Student: Which surface of the target, a DUF721 domain-containing protein from Cryptobacteroides, does this antibody Fv cover?

Target: MKMSKIIDRADAVQMDHLVKGFIREMQIAAGLDSQLVREAWDKASGAGAYTLGCSYRNGRLYVSISTSVQRSRLLLQKRSIMNEINRILSYDSLFTGKADGTPPVTDIIMK

Starting Fv: VH: EVQLQQSGTVLARPGTSVKMSCKASGYTFTRYEMHWVKQRPGQGLEWIGSINIGKGKINYKQKFKGKAKLTAVTSASTAYMEVNSLTNEDSAVYYCTRLDPSYAFDYWGQGTLVTVSA VL: DIQMTQTTSSLSASLGDRVTIGCRASQDIYFNLNWYQQKPDGAVRLLIYYADTLDSGVPSRFSGSGSGTHFSLTISNLEQEDIGTYFCHQFFDSPRTFGSGTKLEIK

Co-folded model of the target and the binder:
């Protein structure tokens, strides 16, 4: 078990590299980018527990927030949250985004 | 402290090329994009293009594709721009500037003046 | 391309004045707008990003406002060092575009 677990970790690292290449070949990079944006939202907002739905399309991040109190609080922080999301994504080696030097998230729509 | 030091004034003849430099210091060169901006005399600022040094991605405004060439040497922390087939329309000050993770140009070089005359 | 319009090309004001510089985008750019100052010697400095957030080290007498298509930069208590040309700049879409600039002079 322990020896197999150590070997599996080395194989998992190599498999991770192969899987990432395969994903890009299958042209699902937009789906991966959307997941990375969702993860950046959770980190930047601290509102993962209150987020009922999250989608990312055409530079816009759509989030559905479970309570009106949390939505109001998050709206007051919208610009700072957006800045932090874009900063997180700018350092992410897997995020492909726009290749033109513009921010991947240009607005957040909270419902 | 972050600094971008650009190469000096260039006097060039039409039809020739110029290659200007932008030496960066005070930050990790490969972690930021370098952008280039043109300013003709008495006119505003015009974006030329960008190089993401760490990822190796280069983007140009359409009118500068084939006209400008962006490169970088990471060991020297230096970005370069070459402008070819010079005409009077290329007479300008050219700035290098760093793209901050907030997508603003937070540090600018002092500019390189290029004058093209017969 | 997104056109950025600064209708006022030059502005003359007195020390201590409050001045406002306008900028209009040809389409909705949300808050994706920065302001830059170019000194008479050509040096360029970031003042404001995301329409209203001051860059580190920028005096609090500078402020930005607006969203969508209409933006403004306000300088309160004008000082001699504020002489220069002010540019708005959109980063919503490529190519990045700048306003034509507003030159500020002190009487």
């Amino acid at each position: 078990m322990k020896m197999s677990k150590i070997i599996d970790r080395a194989d998992a690292v190599q498999m991770d590299h192969l899987v990432k290449g395969f994903i890009r070949e299958m042209q699902i990079a937009a789906g991966l980018d959307s997941q990375l944006v969702r993860e950046a939202w959770d980190k930047a907002s601290g509102a993962g527990a209150y987020t009922l739905g999250c989608s990312y399309r055409n530079g816009r991040l759509y989030v559905s927030i479970s309570t009106s109190v949390q939505r109001s609080r998050l709206l007051l922080q919208k610009r700072s949250i957006m800045n932090e999301i874009n900063r997180i994504l700018s350092y992410d080696s897997l995020f492909t985004g726009k290749a033109d030097g513009t921010p991947p998230v240009t607005d957040i729509i909270m419902k | 402290e972050v600094q971008l030091q650009q190469s000096g004034t260039v006097l060039a003849r039409p039809g020739t090329s110029v290659k200007m430099s932008c030496k960066a210091s005070g930050y990790t060169f490969t972690r930021y994009e370098m952008h280039w901006v043109k300013q003709r005399p008495g006119q505003g600022l015009e974006w030329i293009g960008s190089i993401n040094i760490g990822k190796g991605k280069i983007n140009y405004k359409q009118k500068f594709k084939g006209k400008a060439k962006l490169t970088a040497v990471t060991s020297a922390s230096t970005a370069y721009m070459e402008v070819n087939s010079l005409t009077n329309e290329d007479s300008a000050v050219y700035y290098c500037t760093r793209l901050d993770p907030s997508y603003a140009f937070d540090y600018w070089g002092q500019g390189t003046l290029v004058t093209v005359s017969a | 391309d997104i056109q950025m319009t600064q209708t006022t090309s030059s502005l003359s004001a007195s020390l201590g004045d409050r001045v406002t510089i306008g900028c209009r985008a040809s389409q909705d750019i949300y808050f994706n707008l920065n302001w830059y100052q170019q000194k008479p010697d050509g040096a360029v400095r970031l003042l404001i990003y995301y329409a209203d957030t001051l860059d580190s080290g920028v005096p609090s007498r500078f402020s930005g406002s607006g969203s969508g298509t209409h933006f403004s930069l306000t300088i309160s208590n004008l000082e001699q060092e504020d002489i220069g040309t002010y540019f708005c700049h959109q980063f919503f879409d490529s190519p990045r575009t700048f306003g034509s600039g507003t030159k500020l002079e002190i009487k």

Tutor: Mainly a helix and the long loop after it, near the C-terminus. All structures and binding changes here are computed, with no measurement to confirm them. Numbering is sequential along each chain; antibody residues carry VH or VL, and the rest are the target's.

Student: What happens with E to L at position 33 of VH, in CDR-H1?

Tutor: It is predicted to bind worse. The glutamate only grazes G101, and with leucine the complex has no reliable pose, so contacts cannot explain the loss. The starting design stays.

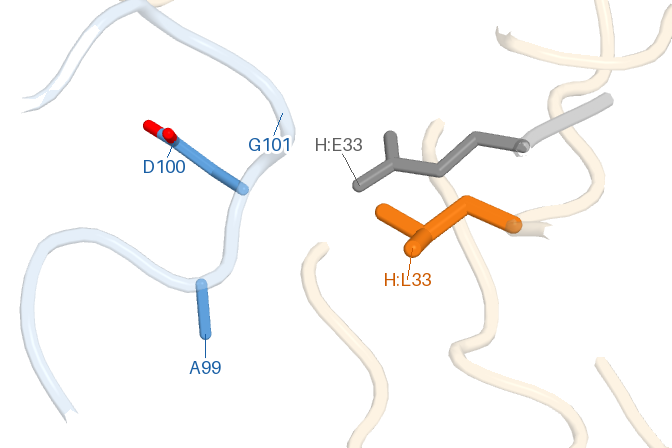
E to L at VH position 33 near A99, D100 and G101, with the old side chain gray, the new orange and the target blue. The close-ups each come from a single predicted structure, whose polar contacts are dashed; the text goes by what most predictions agree on, which may be fewer bonds.

Student: And Y to N at position 30 of VL, in CDR-L1?

Tutor: The predicted effect is positive. Tyrosine hydrogen-bonds to R60 and rests against D107; asparagine instead hydrogen-bonds to D107 and the T106 backbone. A short amide may suit this polar edge better. This becomes the current lead.

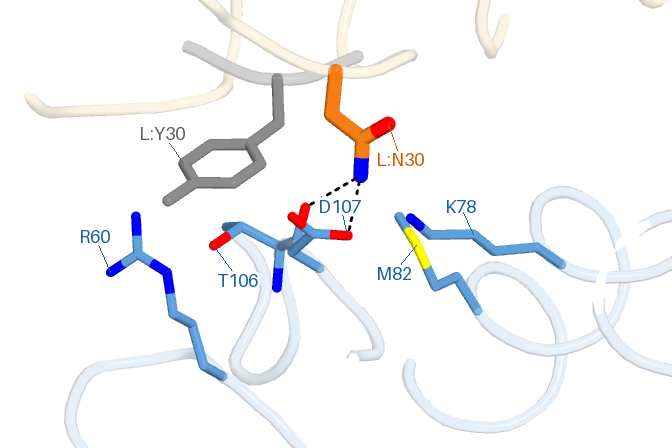
Y to N at VL position 30, with R60, K78, M82, T106 and D107.

Student: Nearby, N to F at position 32 of VL?

Tutor: That is a better predicted binder, and it carries forward. A hydrogen bond to the T106 backbone gives way to a ring lying against M82, P103 and T106. Covering this largely nonpolar patch probably outweighs losing that bond and the one between VL N30 and D107.

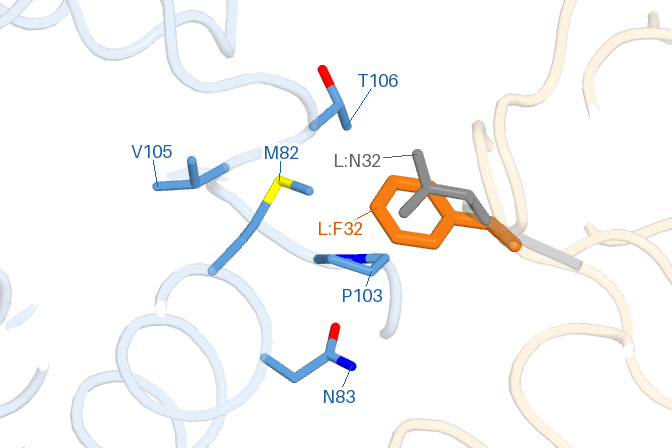
N to F at VL position 32, with M82, N83, P103, V105 and T106.

Student: In CDR-H3, what about L to N at position 99 of VH?

Tutor: The predicted effect is negative, so the swap is dropped. Leucine sits against G101, which asparagine hardly reaches, and VH Y103 loses its packing on N86. Glycine leaves the backbone exposed, and a nonpolar side chain may cover it more snugly.

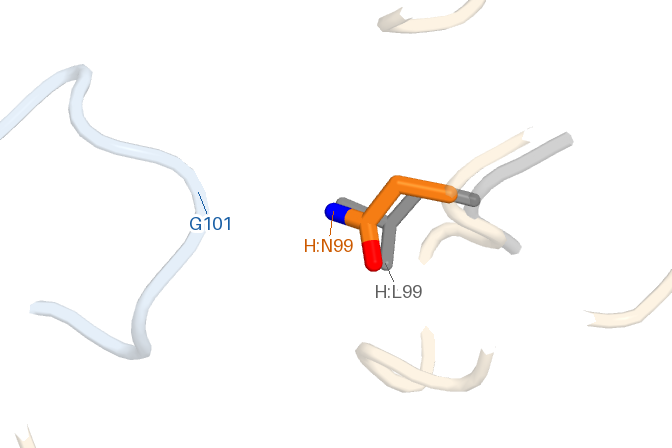
L to N at VH position 99, beside G101.

Student: Y to T at position 103 of VH, in the same loop?

Tutor: It is predicted to bind worse. Tyrosine spans N86, G101, T102 and P103 and hydrogen-bonds to the N86 backbone. Threonine keeps no lasting contact, presumably being too short. Tyrosine stays.

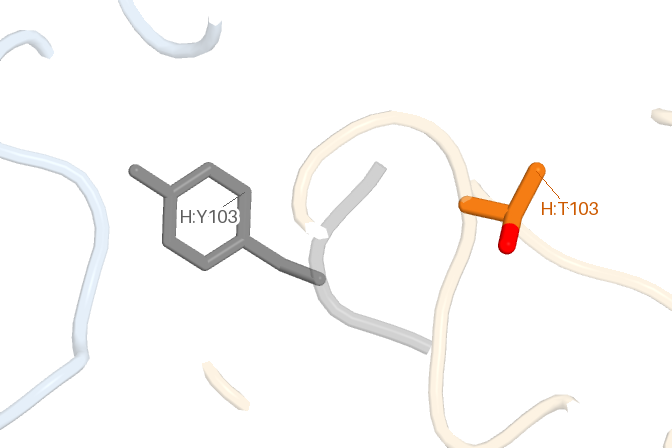
Y to T at VH position 103, with the old binder laid onto the new pose.

Student: How does F to N at position 91 of VL fare, in CDR-L3?

Tutor: Predicted binding is about the same. The ring rests on P103, whereas asparagine only brushes T102 and P103, suggesting that this packing contributes little. The current lead stands.

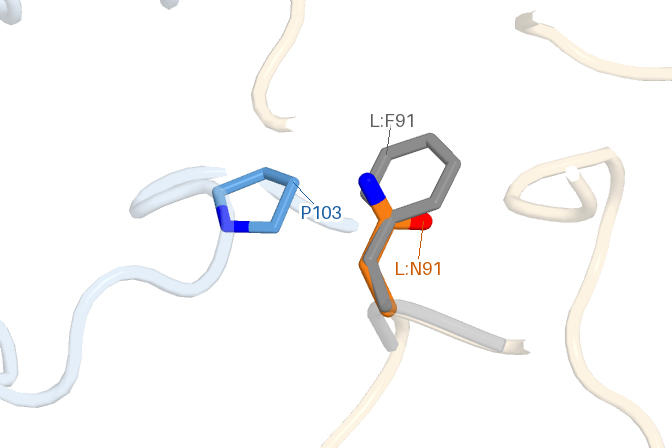
F to N at VL position 91, beside P103.

Student: Next, F to Y at position 31 of VL?

Tutor: This one is predicted to bind better and becomes the current lead. Both rings lie along R79, M82 and N83 on the helix, but tyrosine adds hydrogen bonds to N83 and the R79 backbone. Its hydroxyl seems to find polar partners at no cost to packing.

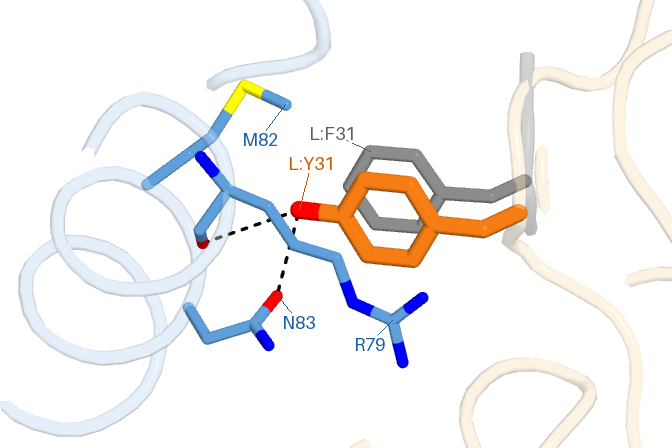
F to Y at VL position 31, with R79, M82 and N83.

Student: On this background, what does Y to T at position 103 of VH do?

Tutor: The predicted effect is neutral, and the swap is not kept. The ring's contacts vanish again, while VH P101 meets S90, VH K55 bonds to the D92 backbone and VL T53 bonds to R79. These may compensate, though the contacts don't settle why the outcome differs.

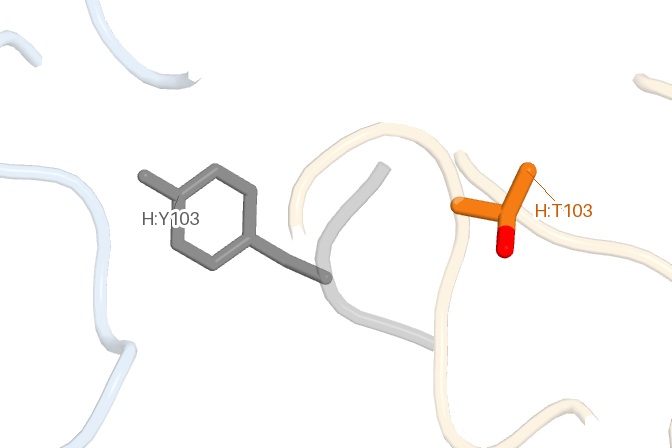
Y to T at VH position 103, with the previous binder superimposed on the new pose.

Student: What about two VL swaps, F to N at position 32 and D to N at position 93?

Tutor: The pair is predicted to bind far worse and is discarded. VL N32 leaves M82 and only skims P103 and T106. VL N93 removes a like charge near D100 but makes little contact. Given the earlier step at VL position 32, I suspect the lost ring, though the second swap may contribute.

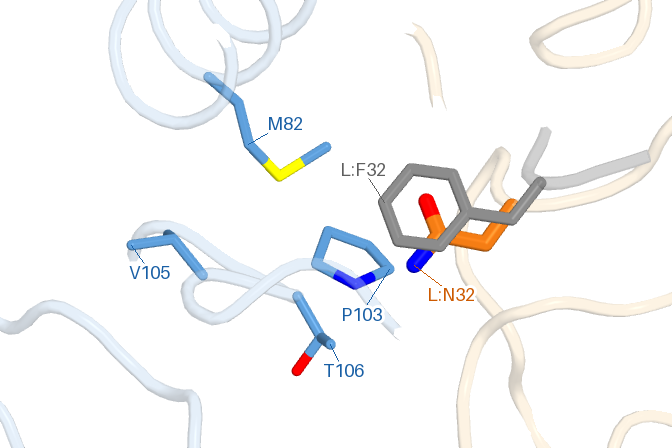
F to N at VL position 32, with M82, P103, V105 and T106.

Student: And G to L at position 54 of VH, with S to T at position 94 of VL?

Tutor: Together they give a better predicted binder, now the current lead. In CDR-H2, leucine reaches Y91 and S93, where glycine has no stable contact. Threonine packs against D100, which serine only grazes, and VH K55 gains contacts with L89 and F95. Both swaps add bulk that may fill gaps, but neither can take the credit alone.

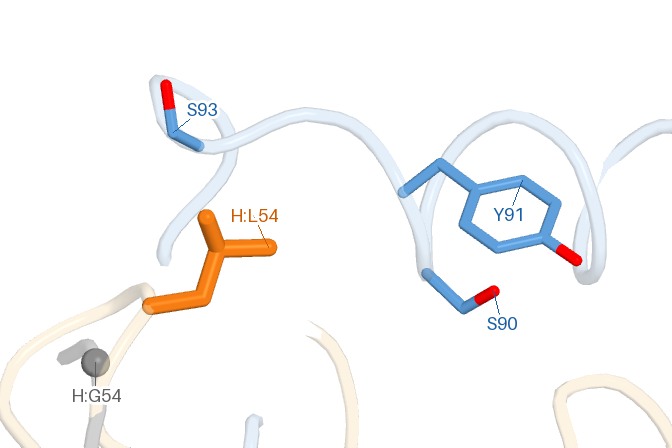
G to L at VH position 54, with S90, Y91 and S93.

Student: What follows from Y to F at position 31 of VL?

Tutor: The predicted effect is negative, so tyrosine remains. The ring still covers R79, M82 and N83, but the hydrogen bonds disappear. This mirrors the opposite swap and points to the hydroxyl as the useful difference.

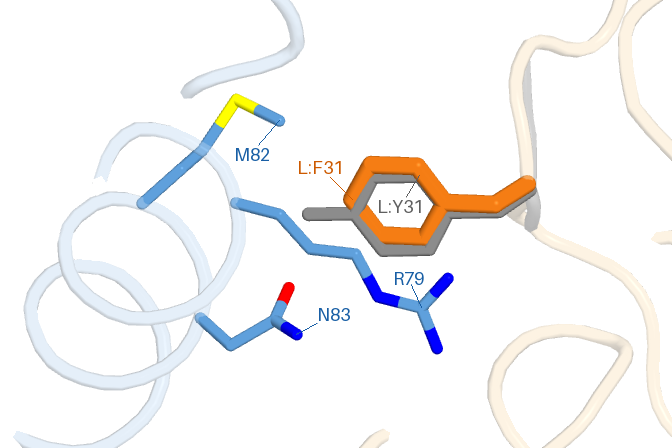
Y to F at VL position 31, with R79, M82 and N83.

Student: P to S at position 101 of VH?

Tutor: Predicted binding is essentially unchanged. Proline lies against Y91, and serine touches both R87 and Y91. Either compact residue appears to fit the end of the helix, and the current lead keeps proline.

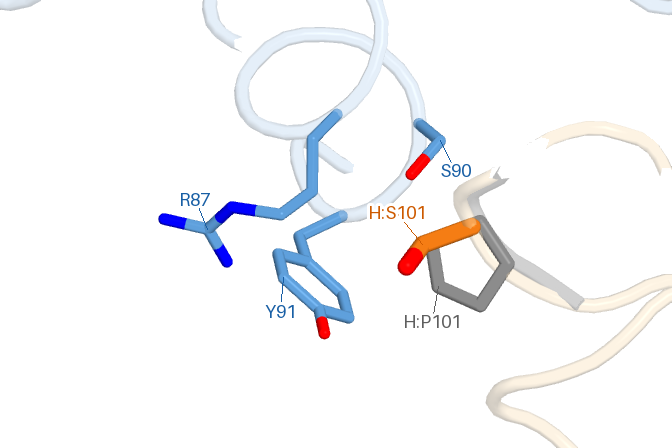
P to S at VH position 101, with R87, S90 and Y91.

Student: How does the current lead respond to Y to T at position 103 of VH?

Tutor: It becomes a poorer predicted binder, so tyrosine is retained. Packing across N86, G101, T102 and P103 goes, and a new salt bridge from VL D93 to K98 apparently cannot make up for it. The ring seems useful, to a degree that depends on the background.

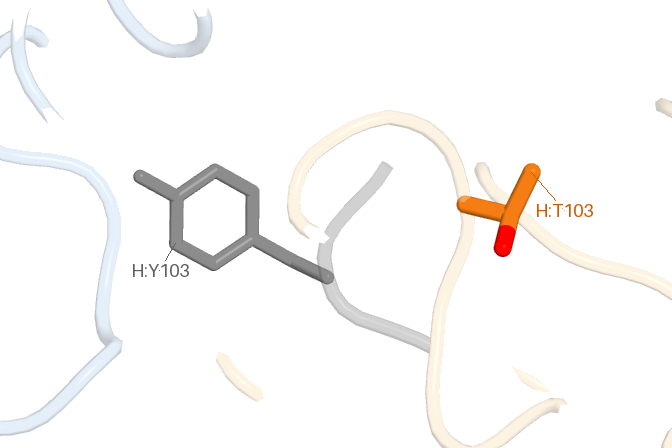
Y to T at VH position 103, with the old binder overlaid on the new pose.

Student: Within VH, R to V at position 31 plus Y to F at position 103?

Tutor: The pair is predicted to bind about equally well and is not adopted. Valine packs against Y91, which arginine scarcely meets, and phenylalanine covers the same residues as tyrosine. The ring may matter more than the hydroxyl here, although the two swaps could offset each other.

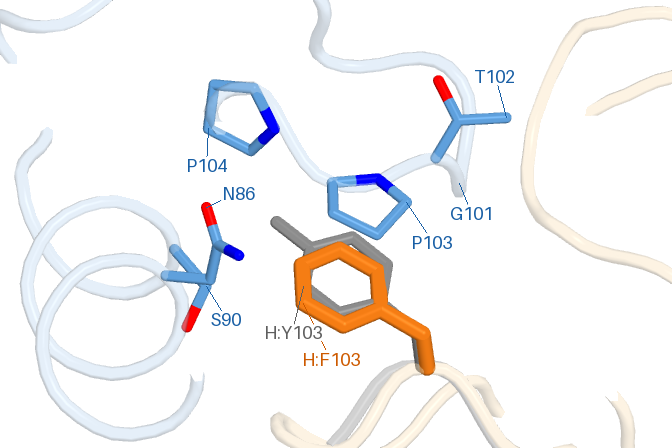
Y to F at VH position 103, with N86, S90, G101, T102, P103 and P104.

Student: What of E to P at position 33 of VH, with R to H at position 96 of VL?

Tutor: The predicted effect is positive, and both carry forward. Beforehand, glutamate and arginine each hydrogen-bond to the G101 backbone. Proline makes no lasting contact, while histidine lies against G101 and bonds to the D100 backbone. VH Y103 also regains its bond to the N86 backbone. Histidine may fit the loop more closely, but the swaps' effects cannot be separated. Glutamate is evidently dispensable in this pairing.

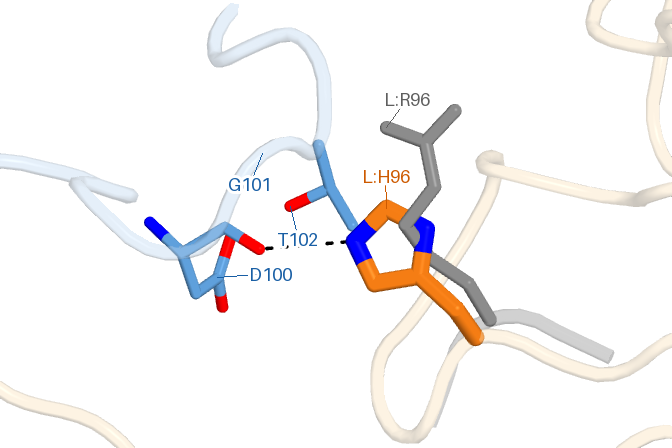
R to H at VL position 96, with D100, G101 and T102.

Student: In VL, Y to I at position 31 with T to Y at position 94?

Tutor: That is a poorer predicted binder, and neither swap is kept. Isoleucine holds on to R79 but loses M82 and N83, hydrogen bond included. VL Y94 packs against D100, which threonine by now only brushes. Weaker coverage of the helix is a plausible cause, though the swaps come together.

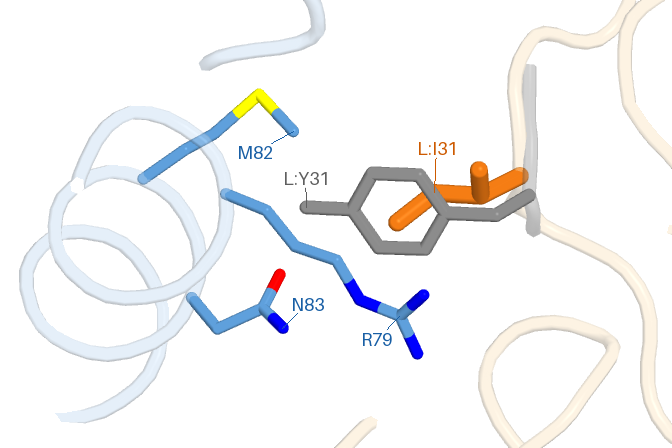
Y to I at VL position 31, with R79, M82 and N83.

Student: Which design is best overall?

Tutor: The one combining VH P33 and L54 with VL N30, Y31, F32, T94 and H96. It is predicted to bind far better than the start, with a confidently modelled interface.

Final Fv: VH: EVQLQQSGTVLARPGTSVKMSCKASGYTFTRYPMHWVKQRPGQGLEWIGSINILKGKINYKQKFKGKAKLTAVTSASTAYMEVNSLTNEDSAVYYCTRLDPSYAFDYWGQGTLVTVSA VL: DIQMTQTTSSLSASLGDRVTIGCRASQDINYFLNWYQQKPDGAVRLLIYYADTLDSGVPSRFSGSGSGTHFSLTISNLEQEDIGTYFCHQFFDTPHTFGSGTKLEIK

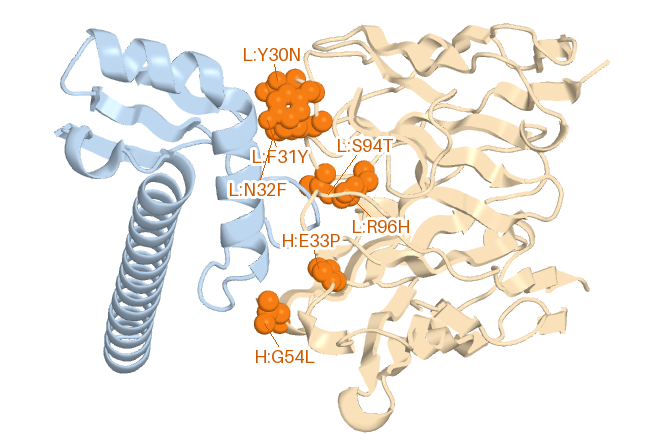
The whole final complex, with the target pale blue, the binder pale orange and side chains that differ from the start as orange spheres.

Student: So what does this target want from a binder?

Tutor: The predictions favor aromatic rings across the helix and loop: tyrosine at VL 31 for packing and hydrogen bonding at N83, phenylalanine at VL 32 over M82 and P103, and a ring at VH 103 between N86 and P103. They also favor asparagine at VL 30 by the T106 backbone and leucine at VH 99 over G101.

VH L54 with VL T94, and VH P33 with VL H96, are supported only as pairs. VL D52 pairs with R79, and VH K55 and N59 bond to the target's backbone, though these three are untested. VL 91 and VH 101 tolerate the polar replacements tried. The predictions argue against leucine at VH 33, asparagine at VH 99, removing the hydroxyl at VL 31, and trading the rings at VL 32 or VH 103 for small polar side chains.